# A helical minibinder on the GIN domain of a bacterial adhesin

The target, from a putative bacterial auto-transporter adhesin head GIN domain-containing protein: MELVSDTTNKIEIVCGEKLFEDIEIAIKDGILSLDHHLTAKWSRNYSKIILRLHSKPFERINIRKPAKVFNSDVYKGNSFSLIDWGKFSEVDLTLNVEYCLIAMSSDNFGQFKIKGKAVSANLWGWGSANVRADSLITENCEVLHRGMGDVYVKAQNHLKVDMQFTGNIFYSGNPSEITIVQRLGTGNIYKLN

The 63-residue starting binder: MTKEEILEEYEERLADIQNEFLEALEEAVEKGFSPSELQELKDIFSKAYNELYDEMVEFERRN

Predicted complex (target, then binder):
């Protein structure tokens, strides 16, 4: 799903004709929800589904099934949230916000790339998702990491870590404070250059 | 049940808590909860998760 900030207020869907009827999009009270009835095996034999939403920026996104979600323009706003249930989603977003929340399900194997800047960022995840937020310049960053995937972040002031299981956290920036709420399991925290 | 079956049940219960949290988080965001209110919600579920996790670790240690 490509998010396009403009004033046309339309939805473009680019997919095979047979897939079009299996896609469900809901917009309610500023919340965008994307769902479909495709299986992962079935989807491997078709072109990627591209949804272009021409609207004012969405503050809240819920992904119910595997999808590729990206924006063409920097999302600028006070807050942004994305909640992914879609096991194998690909998320590539550029943000300029005060607050962001990225959360994902316990059985998630998705790929998340978050770029731009945020005053406060919260990356709350489980499963084997890989989260690359090292190009998201944050003042304060909290990572809840209870899975096997790798999480990359950049924090300039405060990094707060709550981790369990085998996944690692890699951080950059020069935070003046690092708080380890807990570290259970074998995962480690590594400073990058 | 076997030790392995009991441990699998613990893992399922832990996953259930994580998914219950994600469901509650989605509803809280929809209702416009502030960042501090979302953090309180996370702390409640994290406590429940940690208590169950500690119970599982203790079971494995004894058996």
């Amino acid at each position: 799903m490509e998010l396009v900030s403009d004033t046309t207020n339309k939805i473009e869907i680019v997919c095979g004709e047979k897939l079009f009827e299996d896609i469900e999009i809901a917009i309610k009270d500023g919340i965008l929800s994307l769902d479909h009835h495709l299986t992962a095996k079935w989807s491997r034999n078709y072109s990627k589904i591209i949804l272009r939403l021409h609207s004012k920026p969405f503050e809240r996104i819920n992904i119910r099934k595997p999808a590729k979600v990206f924006n063409s323009d920097v999302y600028k706003g006070n807050s942004f949230s994305l909640i992914d249930w879609g096991k194998f989603s690909e998320v590539d977003l550029t943000l300029n916000v005060e607050y962001c929340l990225i959360a994902m399900s316990s059985d998630n194997f998705g790929q998340f790339k978050i770029k731009g800047k945020a005053v406060s960022a919260n990356l709350w995840g489980w499963g084997s998702a890989n989260v690359r937020a090292d190009s998201l310049i944050t003042e304060n960053c909290e990572v809840l990491h209870r899975g096997m995937g790798d999480v990359y972040v950049k924090a300039q002031n405060h990094l707060k870590v709550d981790m369990q299981f085998t996944g690692n956290i890699f951080y950059s920036g020069n935070p003046s404070e690092i708080t380890i709420v807990q570290r259970l399991g074998t995962g480690n925290i590594y400073k990058l250059n | 049940m076997t030790k392995e079956e009991i441990l699998e049940e613990y893992e399922e219960r832990l996953a259930d808590i994580q998914n219950e949290f994600l469901e509650a988080l989605e509803e809280a965001v929809e209702k416009g909860f502030s960042p501090s209110e979302l953090q309180e919600l996370k702390d409640i579920f994290s406590k429940a998760y940690n208590e169950l996790y500690d119970e599982m670790v203790e079971f494995e240690r004894r058996n």

The site is a sheet of β-strands edged by loops. The binder's helix 1 lies across the target's Ile83, Leu101 and Trp124 and reaches two loop tryptophans, Trp85 and Trp126. Helix 2 runs from the target's Tyr99 past Glu142 and Arg146 to Leu184. All structures here, and all judgments of whether binding rises, falls or holds, are computed rather than measured.

## Helix 1 and the central sheet

Round 1 is Leu25→Arg, replacing a leucine that rests on the target's Leu101 and Trp124. With this substitution, the complex is predicted to form far less readily. No reliable binding pose emerges, probably because a charged group is costly to bury against these nonpolar side chains.

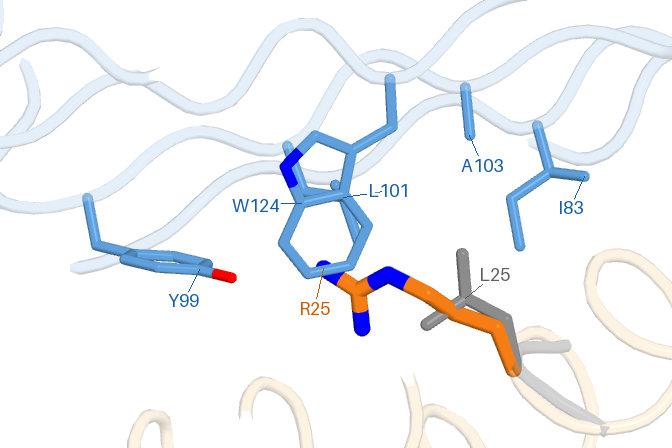
Leu25→Arg overlaid on the earlier pose near target Leu101 and Trp124, with the old side chain gray, the new one orange and target residues blue. Only one of the repeated predictions is pictured each time, with dashes for its possible hydrogen bonds; the text counts only contacts that most of the models share.

Round 2 tries Gln18→Val/Asn19→Tyr/Leu25→Tyr. Gln18 touches the target's Ser106 and Trp126, Asn19 lies against Trp85 and hydrogen-bonds to Ser106, and Leu25 covers Leu101 and Trp124. The predicted effect on affinity is strongly detrimental. The model cannot place this variant with confidence. Two bulky tyrosines may crowd the interface, though no single substitution can be blamed.

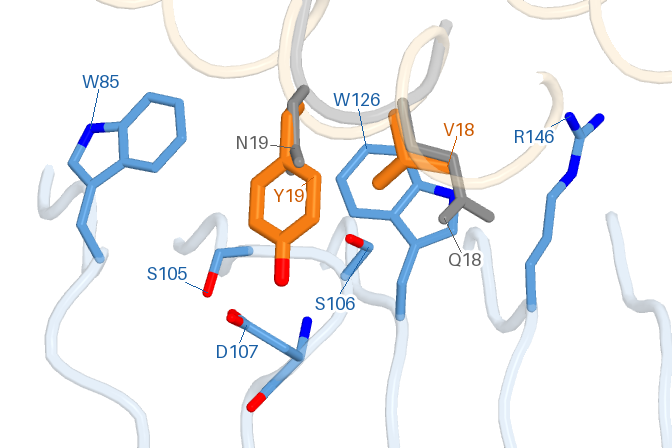
Gln18→Val and Asn19→Tyr overlaid on the earlier pose, with target Trp85, Ser106 and Trp126.

Round 3 brings Leu22→Tyr/Leu38→Ile/Tyr53→Lys. Leu22 nestles among the target's Ile83, Trp85, Ala103, Met104 and Ser105, while Leu38 meets Tyr99 and Tyr53 meets Leu184. For this variant, computed binding strength shrinks sharply. There is no dependable pose to inspect. Leu22's enclosed spot may be too small for tyrosine, but the other substitutions could contribute.

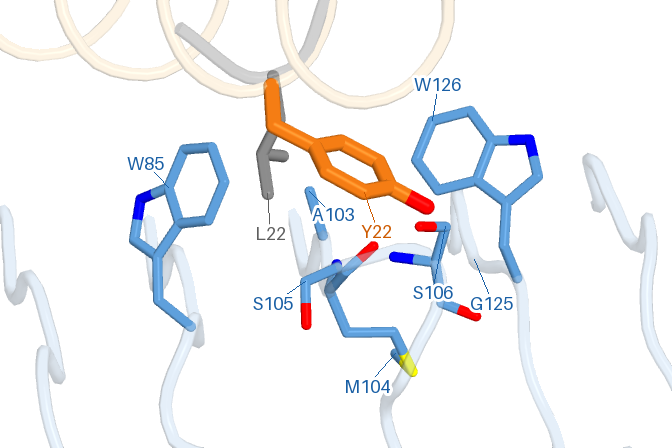
Leu22→Tyr overlaid on the earlier pose, with target Trp85, Ala103, Met104 and Ser105.

Round 4 is Gln18→Thr/Glu23→Thr/Asn50→Leu. Gln18 sits by the target's Ser106 and Trp126, Glu23 leans on Trp85, and Asn50 hydrogen-bonds to Arg146 and Gln182. When these go into the best design so far, predicted binding is greatly weakened. The placement becomes uncertain. Threonine is a poor helix former and leucine cannot make Asn50's side-chain hydrogen bonds, so either may matter.

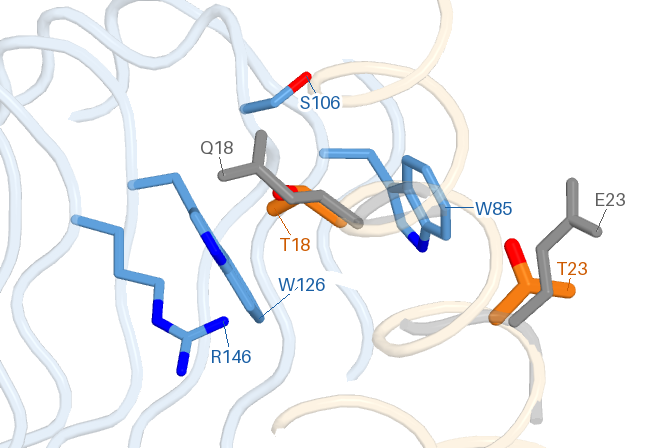
Gln18→Thr and Glu23→Thr overlaid on the earlier pose, with target Trp85, Ser106 and Trp126.

Round 5 tests Gln18→Ala/Leu22→Gly/Glu23→Asp, at residues that together cover the target's Ile83, Trp85, Ala103 to Ser106, and Trp126. The complex is expected to form much less readily. No convincing arrangement is found. All three side chains get shorter, plausibly leaving a gap, and glycine also tends to loosen a helix.

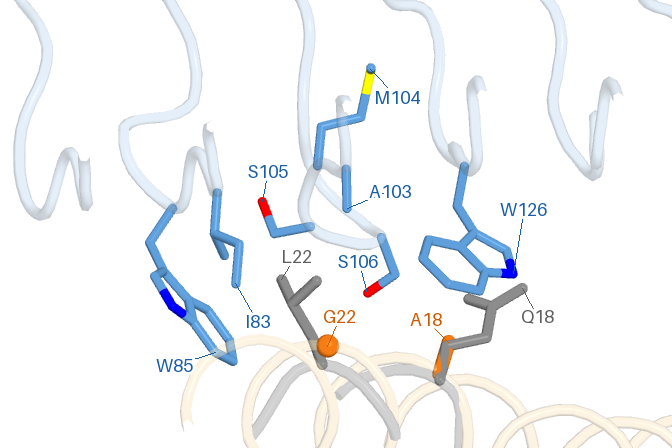
Leu22→Gly and Gln18→Ala overlaid on the earlier pose, with target Ile83, Trp85, Ser106 and Trp126.

Round 6 combines Gln18→Ala/Glu26→Tyr/Gln39→Arg. Gln18 contacts the target's Ser106 and Trp126, and Gln39 hydrogen-bonds to Glu142. Glu26 forms a salt bridge with Arg64, hydrogen-bonds to Asn62 and Trp85, and touches Ile83. The modelled effect on affinity is severely detrimental. The pose is unresolved. Losing Glu26's charge is one candidate cause among the three substitutions.

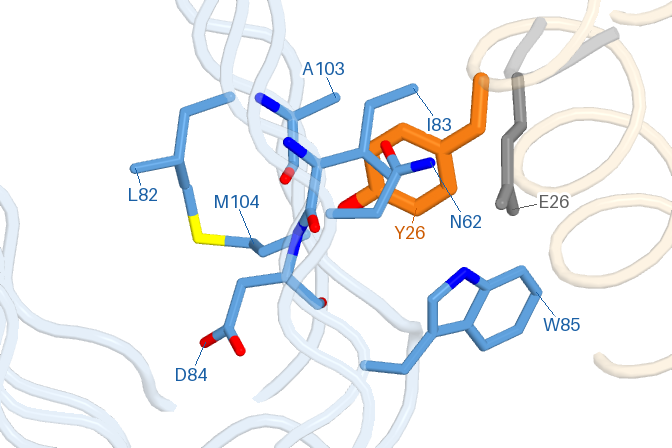
Glu26→Tyr overlaid on the earlier pose, with target Asn62, Ile83 and Trp85.

## Around the Trp85 and Trp126 loops

Round 7 is Gln18→Trp/Glu30→Asp/Phe59→Trp. Gln18 touches the target's Ser106 and Trp126, Glu30 lies on Ile31 near the like-charged target Asp29, and Phe59 has no consistent contact. For this variant, predicted binding strength grows, and it becomes the best design so far.

Trp18 hydrogen-bonds to the target's Met104 backbone and fits among Ser105, Ser106, Trp124, Gly125, Trp126, Leu144 and Arg146. Asp30 keeps Ile31 without the close approach to target Asp29, and Trp59 stays off the interface. The binder's Ala15 and Tyr49 now touch Trp126, while its Lys42 loses a salt bridge to Asp162. An indole filling a recess and donating a hydrogen bond is an appealing explanation, but reduced repulsion could also help.

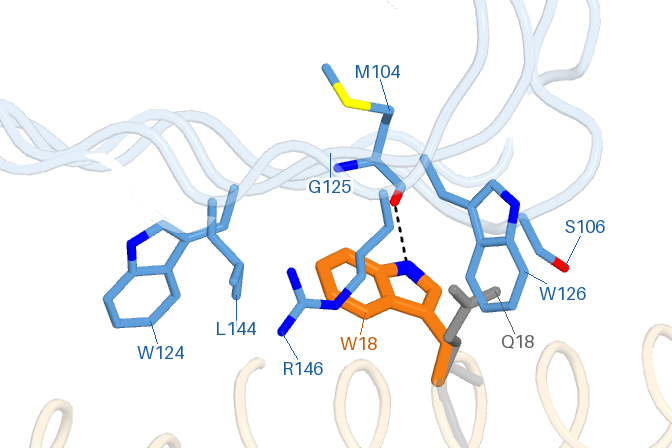
Gln18→Trp with target Met104, Trp124, Trp126, Leu144 and Arg146.

Round 8 tries Asn19→Trp/Leu25→Met/Val29→Asp. Asn19 touches the target's Trp85 and hydrogen-bonds to Ser106, Leu25 covers Leu101 and Trp124, and Val29 lies against Arg60 with a backbone hydrogen bond. Introduced into the best design so far, these are predicted to weaken binding drastically. No trustworthy pose results. Tryptophan may be too large at position 19, as tyrosine may have been, but neither is tested alone.

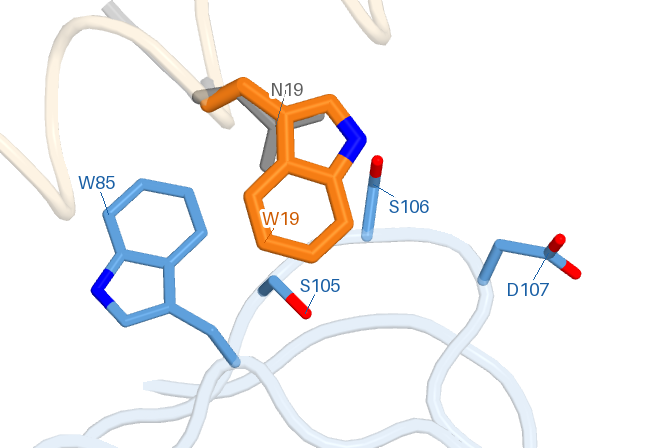
Asn19→Trp overlaid on the earlier pose, with target Trp85, Ser105 and Ser106.

## The flanks by Leu184 and Arg64

Round 9 is Tyr53→Ser, where the ring lies against the target's Gln164 and Leu184. The complex is predicted to form less readily. Ser53 makes no lasting contact, suggesting that the ring provides useful packing in this design.

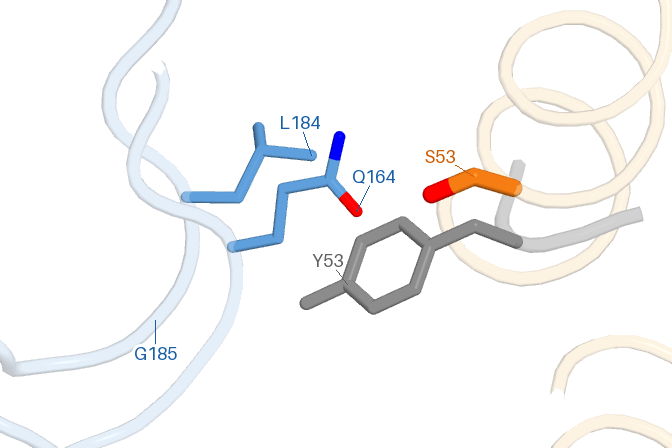
Tyr53→Ser with target Gln164 and Leu184.

Round 10 is Glu26→His. The glutamate pairs with the target's Arg64, hydrogen-bonds to Trp85, and touches Asn62 and Ile83. The expected effect on affinity is heavily detrimental. The model settles on no clear pose. Histidine, like the tyrosine in round 6, offers a ring and no negative charge, so this spot probably needs the carboxylate.

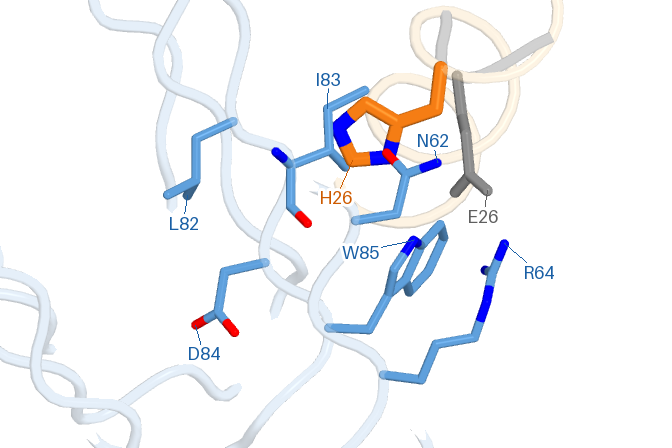
Glu26→His overlaid on the earlier pose, with target Asn62, Arg64 and Trp85.

## The Arg60 edge and the Ser106 loop

Round 11 brings Val29→Leu/Gln39→Ser/Ala48→Glu. Val29 touches the target's Arg60 and bonds to it through the backbone, Gln39 hydrogen-bonds to Glu142, and Ala48 has no regular partner. Computed binding strength grows, making this the best design so far.

Leu29 reaches the target's Arg60, Ser81 and Leu101. Ser39 only grazes Asn122, Trp124 and Glu142, and Glu48 stays clear. Arg60 gains a salt bridge from Asp30 and a backbone hydrogen bond from Glu26, while Leu22 loses Ile83 and Ala103, and Glu26 loses its packing against Asn62. Leucine's longer reach and the new ion pair may explain the gain, though the substitutions are not separated.

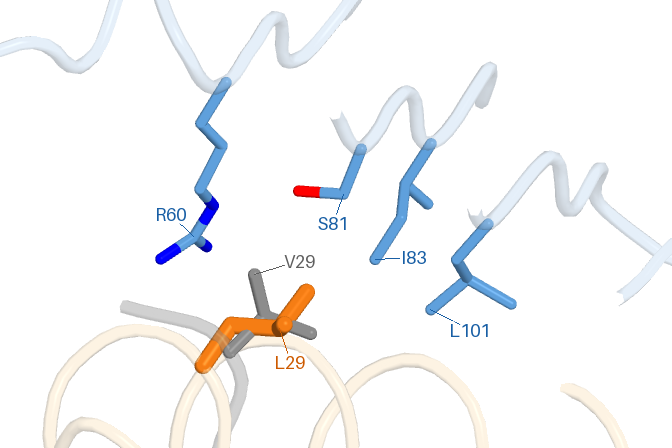
Val29→Leu with target Arg60, Ser81 and Leu101.

Round 12 tests Trp18→Asn/Asn19→Asp/Asn50→Asp. Trp18 fills the recess beside the target's Trp126, Asn19 touches Trp85 and bonds to Ser106, and Asn50 hydrogen-bonds to Gln164 and Gln182. Predicted binding is left essentially unchanged, and the substitutions are not kept.

Asn18 touches less of the target but bonds to the Ser106 backbone, Asp19 retains only Trp85, and Asp50 forms salt bridges with Arg146 and Arg183. Nearby packing shifts too, with Phe21 and Ser46 meeting Trp126 as Ala15 leaves it. The new ion pairs may offset the lost indole contacts, so Trp18 appears replaceable in this combination.

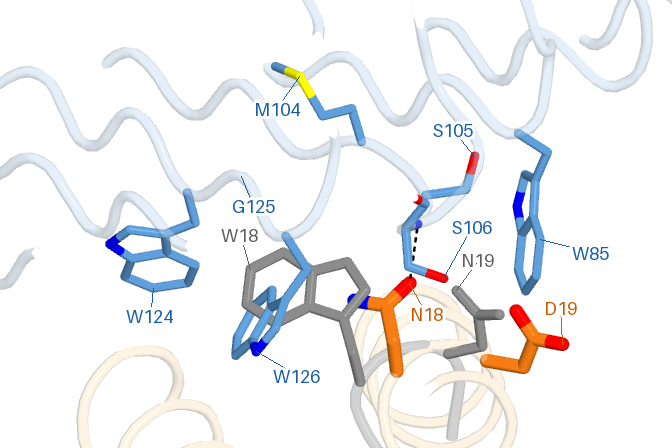
Trp18→Asn and Asn19→Asp with target Trp85, Ser106 and Trp126.

Round 13 is Ala15→Asp, at a methyl group touching the target's Trp126. The complex is expected to form less readily. Asp15 contacts Ser106 instead, and likely pays for placing an unpaired charge beside the aromatic ring.

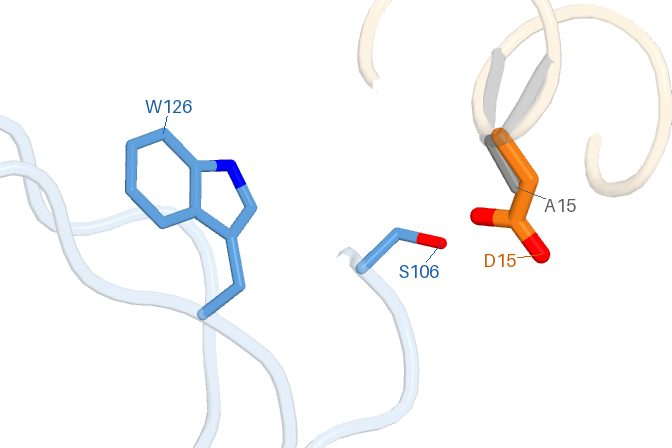
Ala15→Asp with target Ser106 and Trp126.

## The Gln164 corner and the rim

Round 14 applies Tyr53→Ser to the design from round 11, where the tyrosine touches the target's Gln164 and Leu184 and hydrogen-bonds to the Gln164 backbone. The predicted effect on affinity is beneficial, giving a new best design so far. Ser53 just brushes Gln164, Arg183 and Leu184. The contacts do not explain the reversal from round 9, and the effect seems to depend on the rest of the binder.

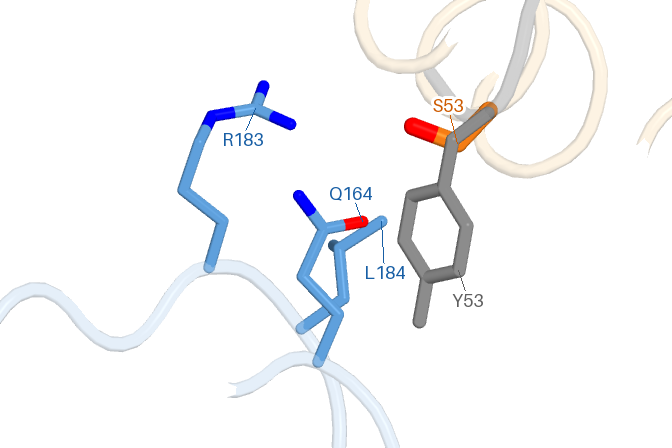
Tyr53→Ser with target Gln164, Arg183 and Leu184.

Round 15 is Trp18→Tyr/Asp30→Tyr/Tyr49→Trp. Trp18 occupies its recess and bonds to the target's Met104, Asp30 pairs with Arg60, and Tyr49 hydrogen-bonds to Trp126 while lying against Arg146 and Gln164. Modelled binding strength shrinks markedly.

Tyr18 keeps the Met104 bond but misses Trp124, Leu144 and Arg146. Tyr30 turns to the target's Asp29 and Ile31, and both it and Leu29 lose Arg60. Trp49 keeps the same neighbors but moves its hydrogen bond to Gln164. Thinner packing at position 18 and the lost salt bridge may add up, with no apparent compensation like that in round 12.

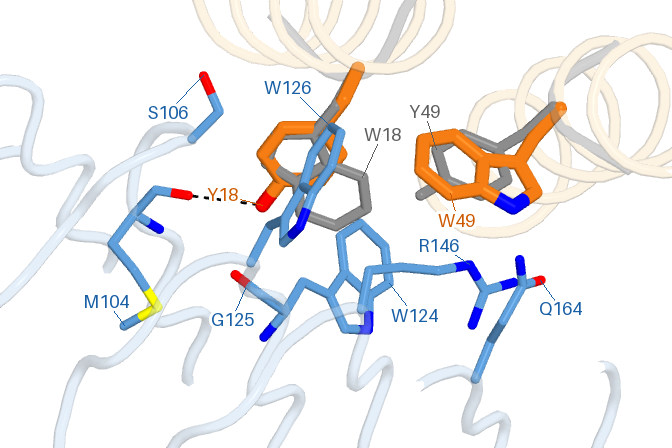
Trp18→Tyr and Tyr49→Trp with target Trp124, Trp126, Arg146 and Gln164.

Round 16 tries Leu29→His/Asn50→Gly/Asp54→Gly. Leu29 rests on the target's Arg60 and Ser81, Asn50 hydrogen-bonds to Gln164 and Arg183, and Asp54 forms a salt bridge with Arg183. With these in the best design so far, predicted binding is greatly weakened. No credible pose is obtained. The glycines remove Arg183's side-chain partners and may destabilize helix 2, while histidine may fit poorly at position 29.

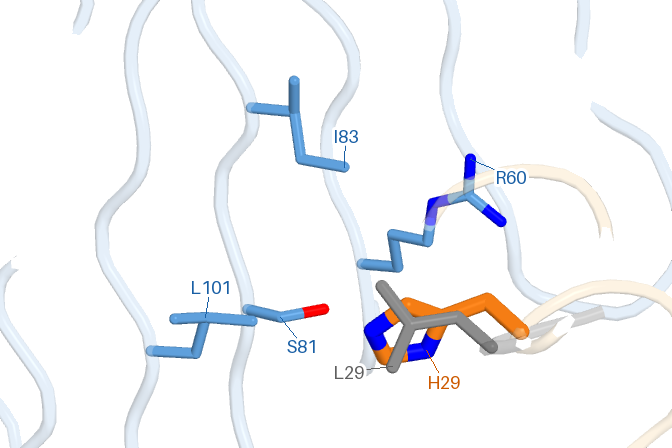
Leu29→His with target Arg60, Ser81 and Leu101.

## The whole interface

The best design overall comes from round 14: MTKEEILEEYEERLADIWNEFLEALEEALDKGFSPSELSELKDIFSKEYNELSDEMVEWERRN

It carries Gln18→Trp/Val29→Leu/Glu30→Asp/Gln39→Ser/Ala48→Glu/Tyr53→Ser/Phe59→Trp. It is predicted to bind far better than the starting binder, with a confidently modelled interface.

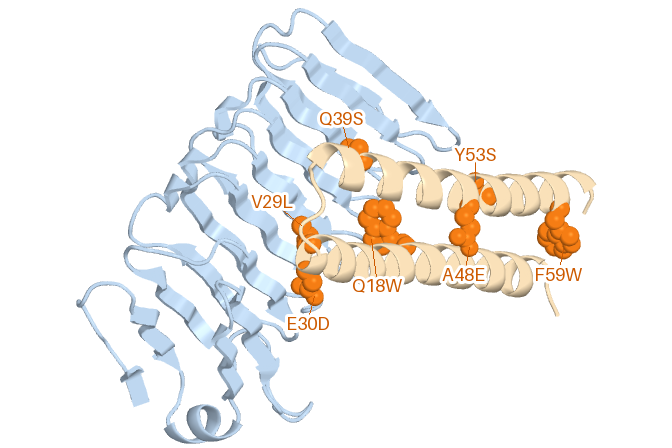
The final complex, with the target pale blue, the binder pale orange and side chains that differ from the start as orange spheres.

The predictions favor a nonpolar center on helix 1, with binder Phe21, Leu22 and Leu25 covering the target's Ile83, Trp85, Leu101, Met104 and Trp124. Tryptophan at 18 suits the recess by Trp126, and leucine at 29 reaches Arg60 and Ser81, although both arrive alongside other substitutions.

Around that center, the models favor polar partners: Glu26 for the target's Arg64, Asp30 for Arg60, Asn19 for Ser106, Lys42 for Glu142, Tyr49 for Trp126, and Asn50 and Asp54 for Arg183. Position 53 depends on context.

The clearest things to avoid are arginine at 25, histidine at 26 and aspartate at 15, each predicted to hurt on its own. Bulky rings at 19, 22 or 25 and glycines in the helices also look unfavorable, though that evidence comes only from combined substitutions.